Researcher: Which surface does the minibinder cover? The target is a PC4 (transcriptional coactivator p15) C-terminal domain-containing protein from Actinomycetota.

Target sequence: MATKTARSKAIATPWGGAHAVEQLTLPQRAGEKRFATLVQLLETDKGERMVRFAYTTDGVSRRGPVTLKRRDLERLRAALAEHPGLAEALLGGGA

Starting binder: SDAFERLARAVMRILKQLKRRVRRMRHLSRRDRRYYLDQVDNMMDYVRLVMEYFRQNGGDDGDEEYRRRIRQIMALRMLALMMQIEEEEEQ

Predicted complex (target, then binder):
Amino acid sequence: MATKTARSKAIATPWGGAHAVEQLTLPQRAGEKRFATLVQLLETDKGERMVRFAYTTDGVSRRGPVTLKRRDLERLRAALAEHPGLAEALLGGGA
Amino acid sequence: SDAFERLARAVMRILKQLKRRVRRMRHLSRRDRRYYLDQVDNMMDYVRLVMEYFRQNGGDDGDEEYRRRIRQIMALRMLALMMQIEEEEEQ
Repeated sequence: MATKTARSKAIATPWGGAHAVEQLTLPQRAGEKRFATLVQLLETDKGERMVRFAYTTDGVSRRGPVTLKRRDLERLRAALAEHPGLAEALLGGGA
Repeated sequence: SDAFERLARAVMRILKQLKRRVRRMRHLSRRDRRYYLDQVDNMMDYVRLVMEYFRQNGGDDGDEEYRRRIRQIMALRMLALMMQIEEEEEQ
């Protein structure tokens, strides 16, 4: 379930403090293990936006997330646009 | 399902290769190398959790859209990490 966050605590990034503007959380359970897949739209104190891939276990965020800055997002979109077959294989749904 | 299992194994193989590639990058500081290695190790741990989830919950068509979203996010995360490491190799 995707959620929109109006206010959240500051999140430390290698580029300084940021906060989640929007967050997709997909909870999962494997036996007794509870974890969640996260995709976050972050905004830094300087107004820059980034996309962050993370996950939690038992509600605790795990270190080592992957964060895409504007240039990274532009490159990813361009690569997928140039390779529609790959985009379909990775993203599904044919759209 | 078997399709997800094949994808997850492919992602794990790519991540192991990325780990070796990061270790061989001679221009990285020790701190930057650790940064990328942590991202790869964390992704591998995440893939193992998702694999366990699919093995225990993967036979019911009722969860197909949820599983599709998780599969897509896993794949996008792997692609993003690979892209950043390959860009670092070109530096």

Modeller: The binder's second and third helices cover the target's strands around Phe35, Phe53 and Tyr55, extending to helical residues such as Leu76 and Leu91. All structures and binding effects here are computational predictions, not measurements. Each trial is compared with the parent sequence, the best design so far.

Researcher: What is the expected outcome of V50N with Q72R?

Modeller: Likely improved binding, so this becomes the parent sequence. In the second helix, Val50 only grazes target Gln28, whereas Asn50 hydrogen-bonds to it, plausibly a better polar match. In the third, Arg72 gives up glutamine's backbone bond to target Leu91, so its contacts don't explain the gain.

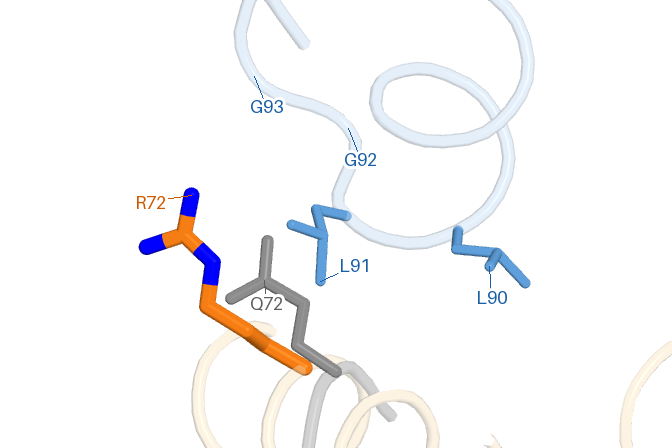
Q72R near target Leu90, Leu91 and Gly93, with the old side chain gray, the new orange and target residues blue. Each close-up shows one of several predicted models, with close polar atoms joined by dashes; the description keeps to bonds found in a majority of the models.

Researcher: Do Y66L and I85V sacrifice binding strength?

Modeller: Yes, predicted strength falls. In the third helix, Leu66 still touches target Leu26 but loses tyrosine's packing and backbone bond at target Pro27. Position 85 has no steady contact, though neighbouring Gln84 loses its bond to target Asp72.

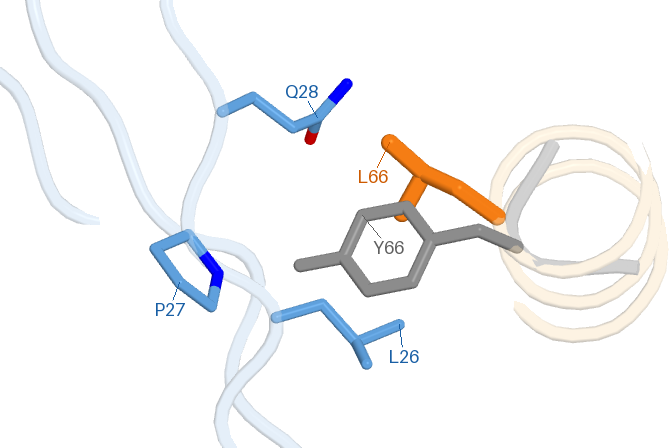
Y66L beside target Leu26 and Pro27.

Researcher: With E52Q, Q56E and Y66L, does the binder hold on differently?

Modeller: Not really, by prediction, so the parent sequence stays. Neutral Gln52 forfeits the salt bridge to target Lys33, while Glu56 keeps glutamine's contacts with target Ala30 and Gly31. Leu66 again loses target Pro27, so that contact seems dispensable here.

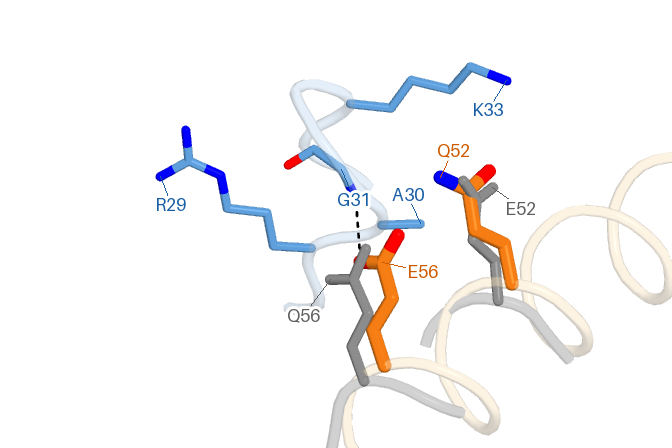
Q56E and E52Q near target Ala30, Gly31 and Lys33.

Researcher: Are Y46Q, Q56E and E65G bad news?

Modeller: Yes, modelled binding suffers. Gln46 still meets target Tyr55 but loses the ring's packing and hydrogen bond at target Thr37. Glu56 keeps its contacts. Position 65 has no steady partner, though glycine could loosen the third helix.

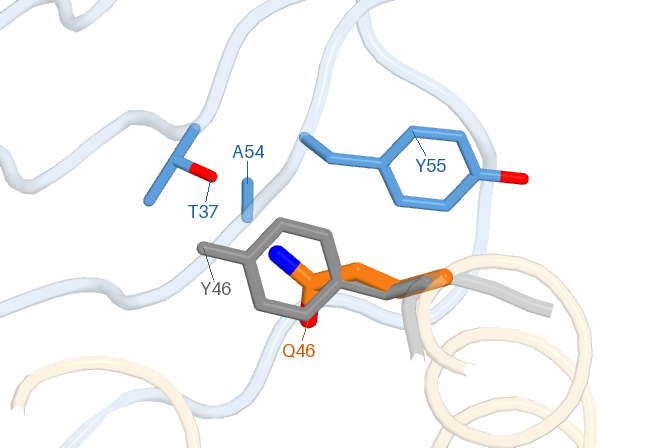
Y46Q beside target Thr37 and Tyr55.

Researcher: Do Y53F and Y66L make a weaker binder?

Modeller: No, predicted binding is about unchanged, and neither is kept. The binder's Phe53 lies against target Gln28 and Phe35 as tyrosine does, suggesting the hydroxyl adds little. Leu66 retains only target Leu26.

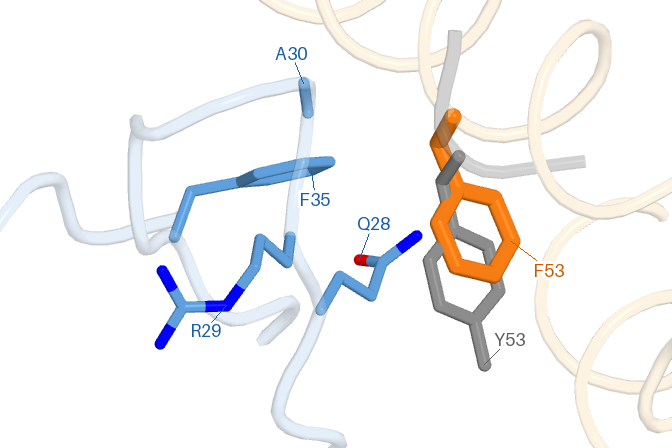
Y53F against target Gln28 and Phe35.

Researcher: Is binding better after L49N, L76V and A80F?

Modeller: No, it is predicted to be far worse, with no reliable placement of the binder. In the parent sequence, Leu49 meets target Phe35 and Tyr55, Leu76 meets target Phe53 and Leu91, and Ala80 meets target Leu68. Added polarity, shorter reach and extra bulk, respectively, could each spoil these hydrophobic fits.

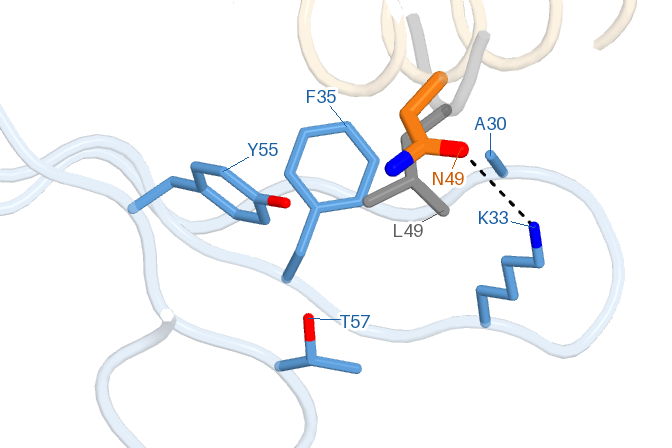
L49N near target Phe35 and Tyr55.

Researcher: What should we expect from Q39A, Q56E and D60N?

Modeller: Likely stronger binding, and all three join the parent sequence. Ala39 drops glutamine's backbone bond to target Pro65, while binder Tyr35 gains one to target Thr67, perhaps because the smaller residue lets the second helix settle. Glu56 keeps its contacts, and loop residue 60 has no steady ones. No mutation earns individual credit.

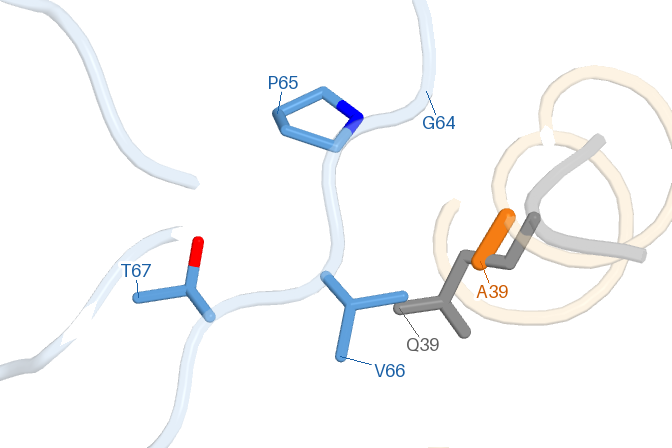
Q39A facing target Gly64, Pro65 and Val66.

Researcher: Do R34P, L76M and Q84E cost strength?

Modeller: Yes, a great deal in the prediction. Pro34 removes a like-charge pairing with target Arg63 but may distort the second helix. Met76 keeps target Phe53 yet loses target Leu90 and Leu91. Glu84 loses glutamine's bonds to target Thr67 and Asp72, whose negative charge may repel it.

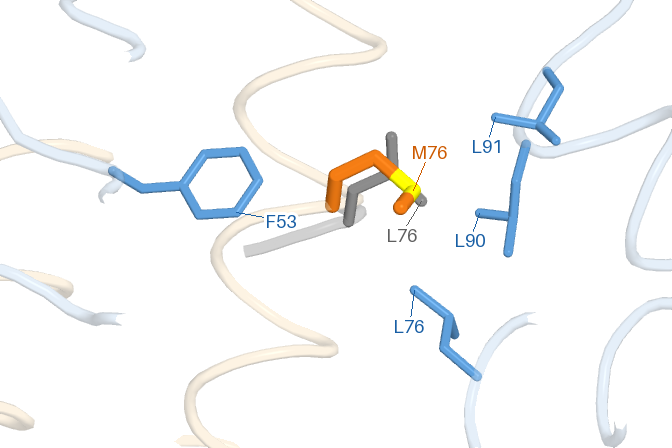
L76M among target Phe53, Leu76, Leu90 and Leu91.

Researcher: Do Y53F and L81Q change the hold?

Modeller: Yes, the modelled hold is far poorer, with no dependable pose. Since Y53F is tolerated earlier, suspicion falls on polar Gln81, replacing a leucine that rests on target Val66.

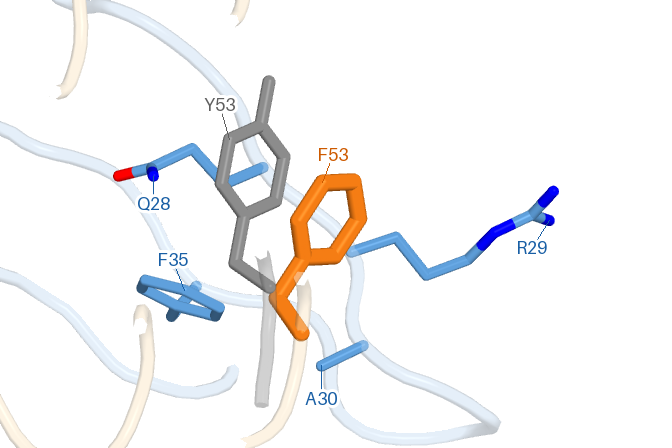
Y53F near target Gln28 and Phe35, with the variant overlaid on the earlier design's pose.

Researcher: Do R34E, R77E and E87Q spell trouble?

Modeller: Yes, predicted binding suffers badly. Glu34 finds no steady partner. Glu77 still touches target Phe53 and Val66, but with arginine's charge reversed. At the third helix's end, Gln87 trades salt bridges with target Arg71 and Arg75 for hydrogen bonding to Arg75, probably a poorer match for that basic patch.

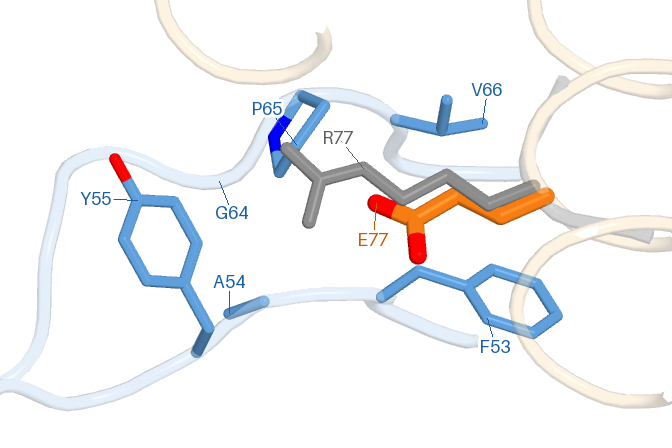
R77E beside target Phe53, Pro65 and Val66.

Researcher: Do R31Y, Y35H and A80L weaken the binder?

Modeller: Yes, it is expected to be much weaker. In the second helix, Tyr31 loses arginine's backbone bond to target Pro14, and His35 loses target Trp15 and Thr67. Leu80 reaches beyond target Leu68 to Phe53 and Leu76, but may crowd the site, since binder Gln84 loses target Asp72.

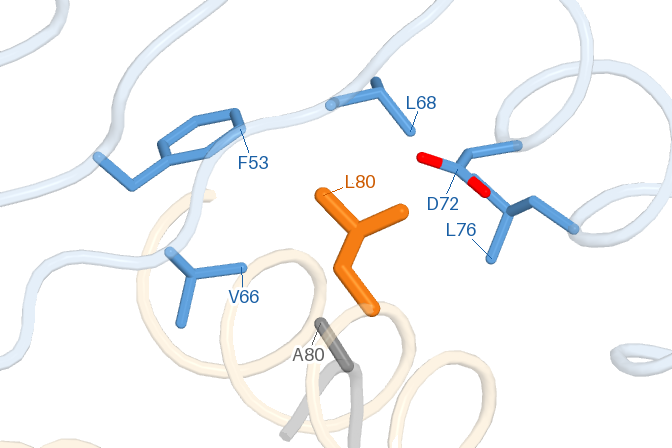
A80L among target Phe53, Leu68 and Leu76.

Researcher: Is binding better with E52T and R77Y?

Modeller: No, far worse by prediction. Short, neutral Thr52 touches target Ala30 instead of pairing with Lys33. Tyr77 adds target Ala54 to arginine's contacts, but binder Tyr35 loses target Thr67. With E52Q tolerated earlier, the ring at 77 seems the likelier cause.

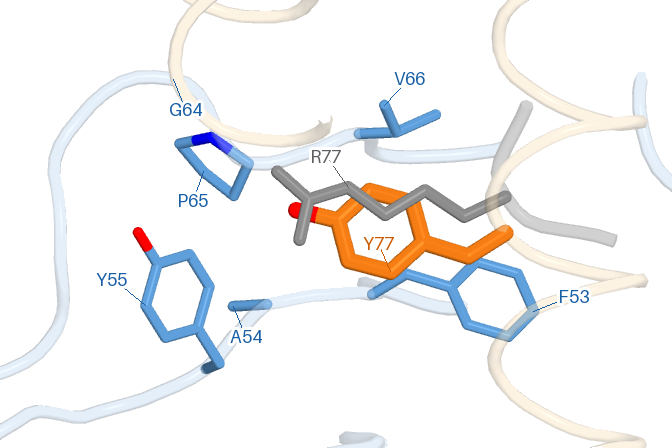
R77Y against target Phe53, Ala54 and Val66.

Researcher: What is the forecast for Y53F with I70Y?

Modeller: Likely severely impaired binding. Position 53 keeps its contacts. Tyr70 retains isoleucine's packing on target Leu26 and Gln28 and bonds to the target's Pro27 backbone, while binder Tyr66 loses its grip there. The larger ring may displace its neighbour.

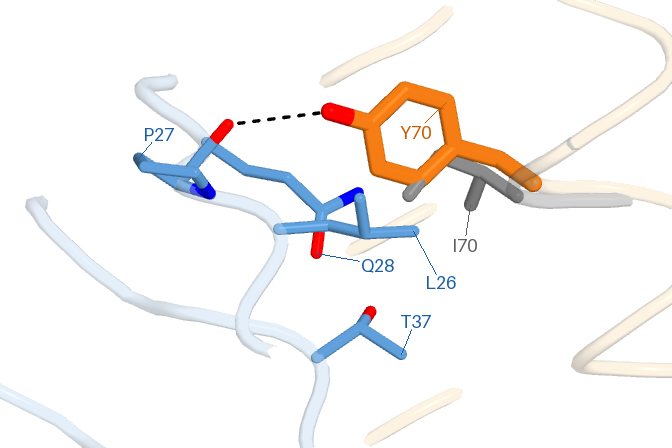
I70Y beside target Leu26, Pro27 and Gln28.

Researcher: Do Y46N and R77Y give up strength?

Modeller: Yes, the computed loss is large. Asn46 bonds to target Tyr55 but no longer reaches Thr37. Tyr77 spreads onto target Ala54 and Tyr55, while binder Leu49 loses that tyrosine. The new contacts apparently cannot replace the original fit.

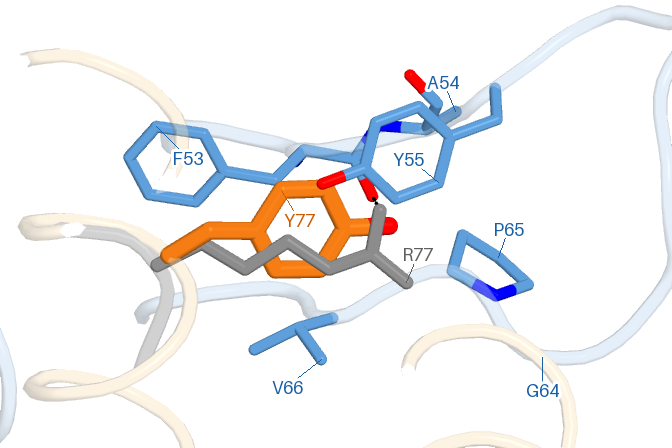
R77Y near target Phe53, Ala54 and Tyr55.

Researcher: With A39L and R77P, does the binder hold on differently?

Modeller: Yes, its predicted hold is far weaker, and no trustworthy pose emerges. Leucine adds bulk where alanine skims the target's Gly64 loop. Proline removes arginine's reach to target Phe53 and Val66 and could kink the third helix.

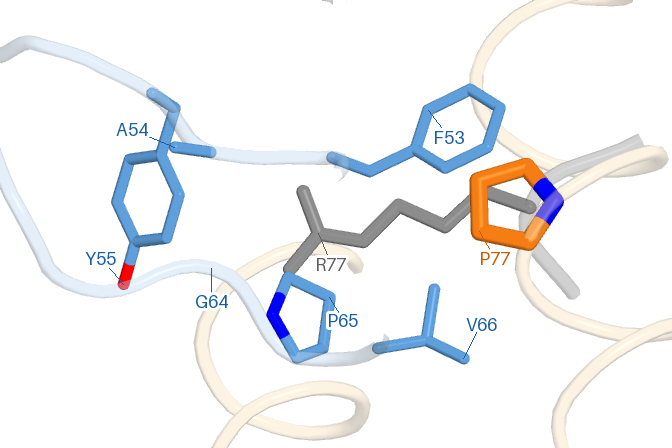
R77P near target Phe53 and Val66.

Researcher: Are Y53K, R69P and E87D bad news?

Modeller: Yes, expected binding drops. Lys53 leaves target Gln28 and Phe35 for Arg29 and Ala30, forfeiting aromatic packing. Pro69 still touches target Leu26, but binder Tyr66 loses its packing nearby. Shorter Asp87 pairs with target Arg75 but misses Arg71.

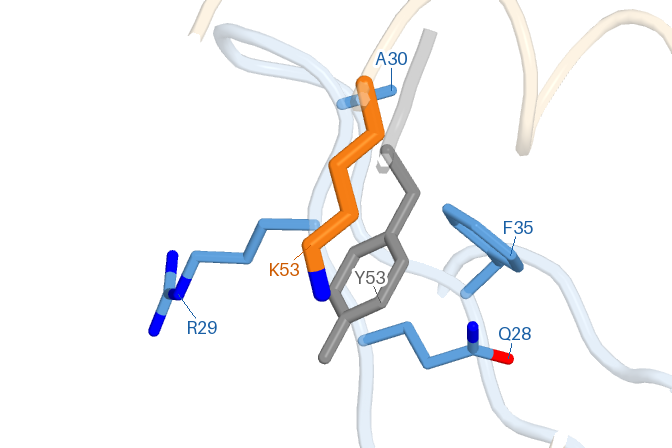
Y53K near target Arg29, Ala30 and Phe35.

Researcher: Do A39L and R77K make a weaker binder?

Modeller: Yes, much weaker in the prediction. Lys77 preserves arginine's charge and its packing on target Phe53 and Val66. Leu39 now presses on target Gly64, while binder Tyr35 and Gln84 lose their bonds to target Thr67 and Asp72, respectively. Crowding at 39 is plausible, but lysine may contribute.

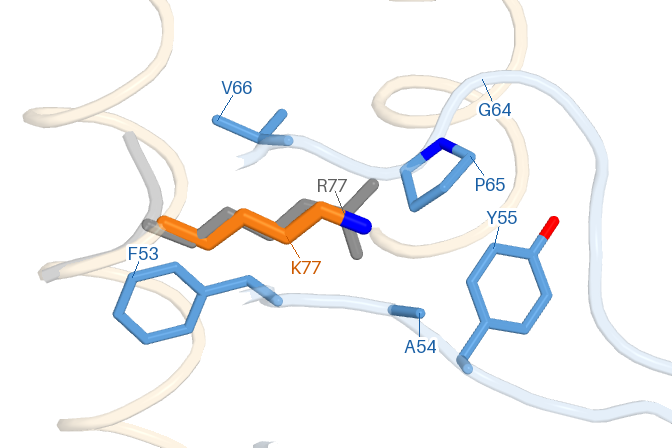
R77K beside target Phe53 and Val66.

Researcher: Which design is best overall?

Modeller: The one carrying Q39A, V50N, Q56E, D60N and Q72R. It is predicted to bind far better than the start, with a confidently modelled interface.

Final binder: SDAFERLARAVMRILKQLKRRVRRMRHLSRRDRRYYLDAVDNMMDYVRLNMEYFRENGGNDGDEEYRRRIRRIMALRMLALMMQIEEEEEQ

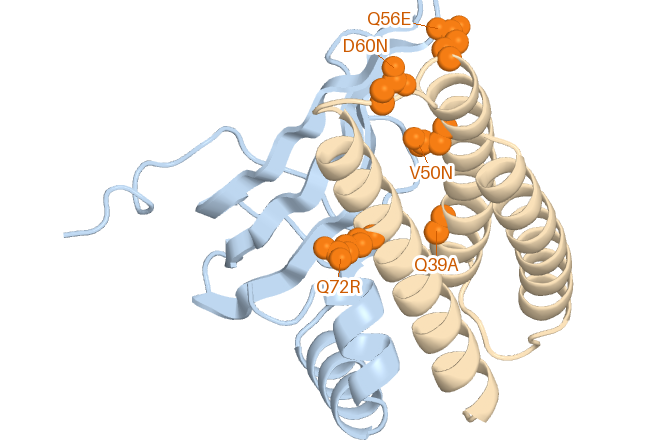
The final complex, with the target pale blue, the binder pale orange and side chains that differ from the start as orange spheres.

Researcher: What does this target want from a binder?

Modeller: The predictions favor a closely fitted hydrophobic centre with polar edges, though mutations come in groups, so individual preferences are inferred. On the second helix, that means Tyr46 over target Thr37 and Tyr55, Leu49 and an aromatic residue at 53 against target Phe35, and Asn50 beside target Gln28. Small Ala39 accompanies binder Tyr35's bond to target Thr67.

On the third helix, the binder's Ile70, Ile73, Leu76, Ala80 and Leu81 supply nonpolar packing. Arg77 lies across target Phe53 and Val66, and every variant replacing it fares far worse. Neutral Gln84 suits target Asp72, while Glu87 reaches target Arg71 and Arg75.

The predictions argue against extra bulk at binder positions 39, 70 and 80, polar replacements at 49 and 81, and proline within the binding helices. An added contact seems worth little when neighbouring residues lose theirs.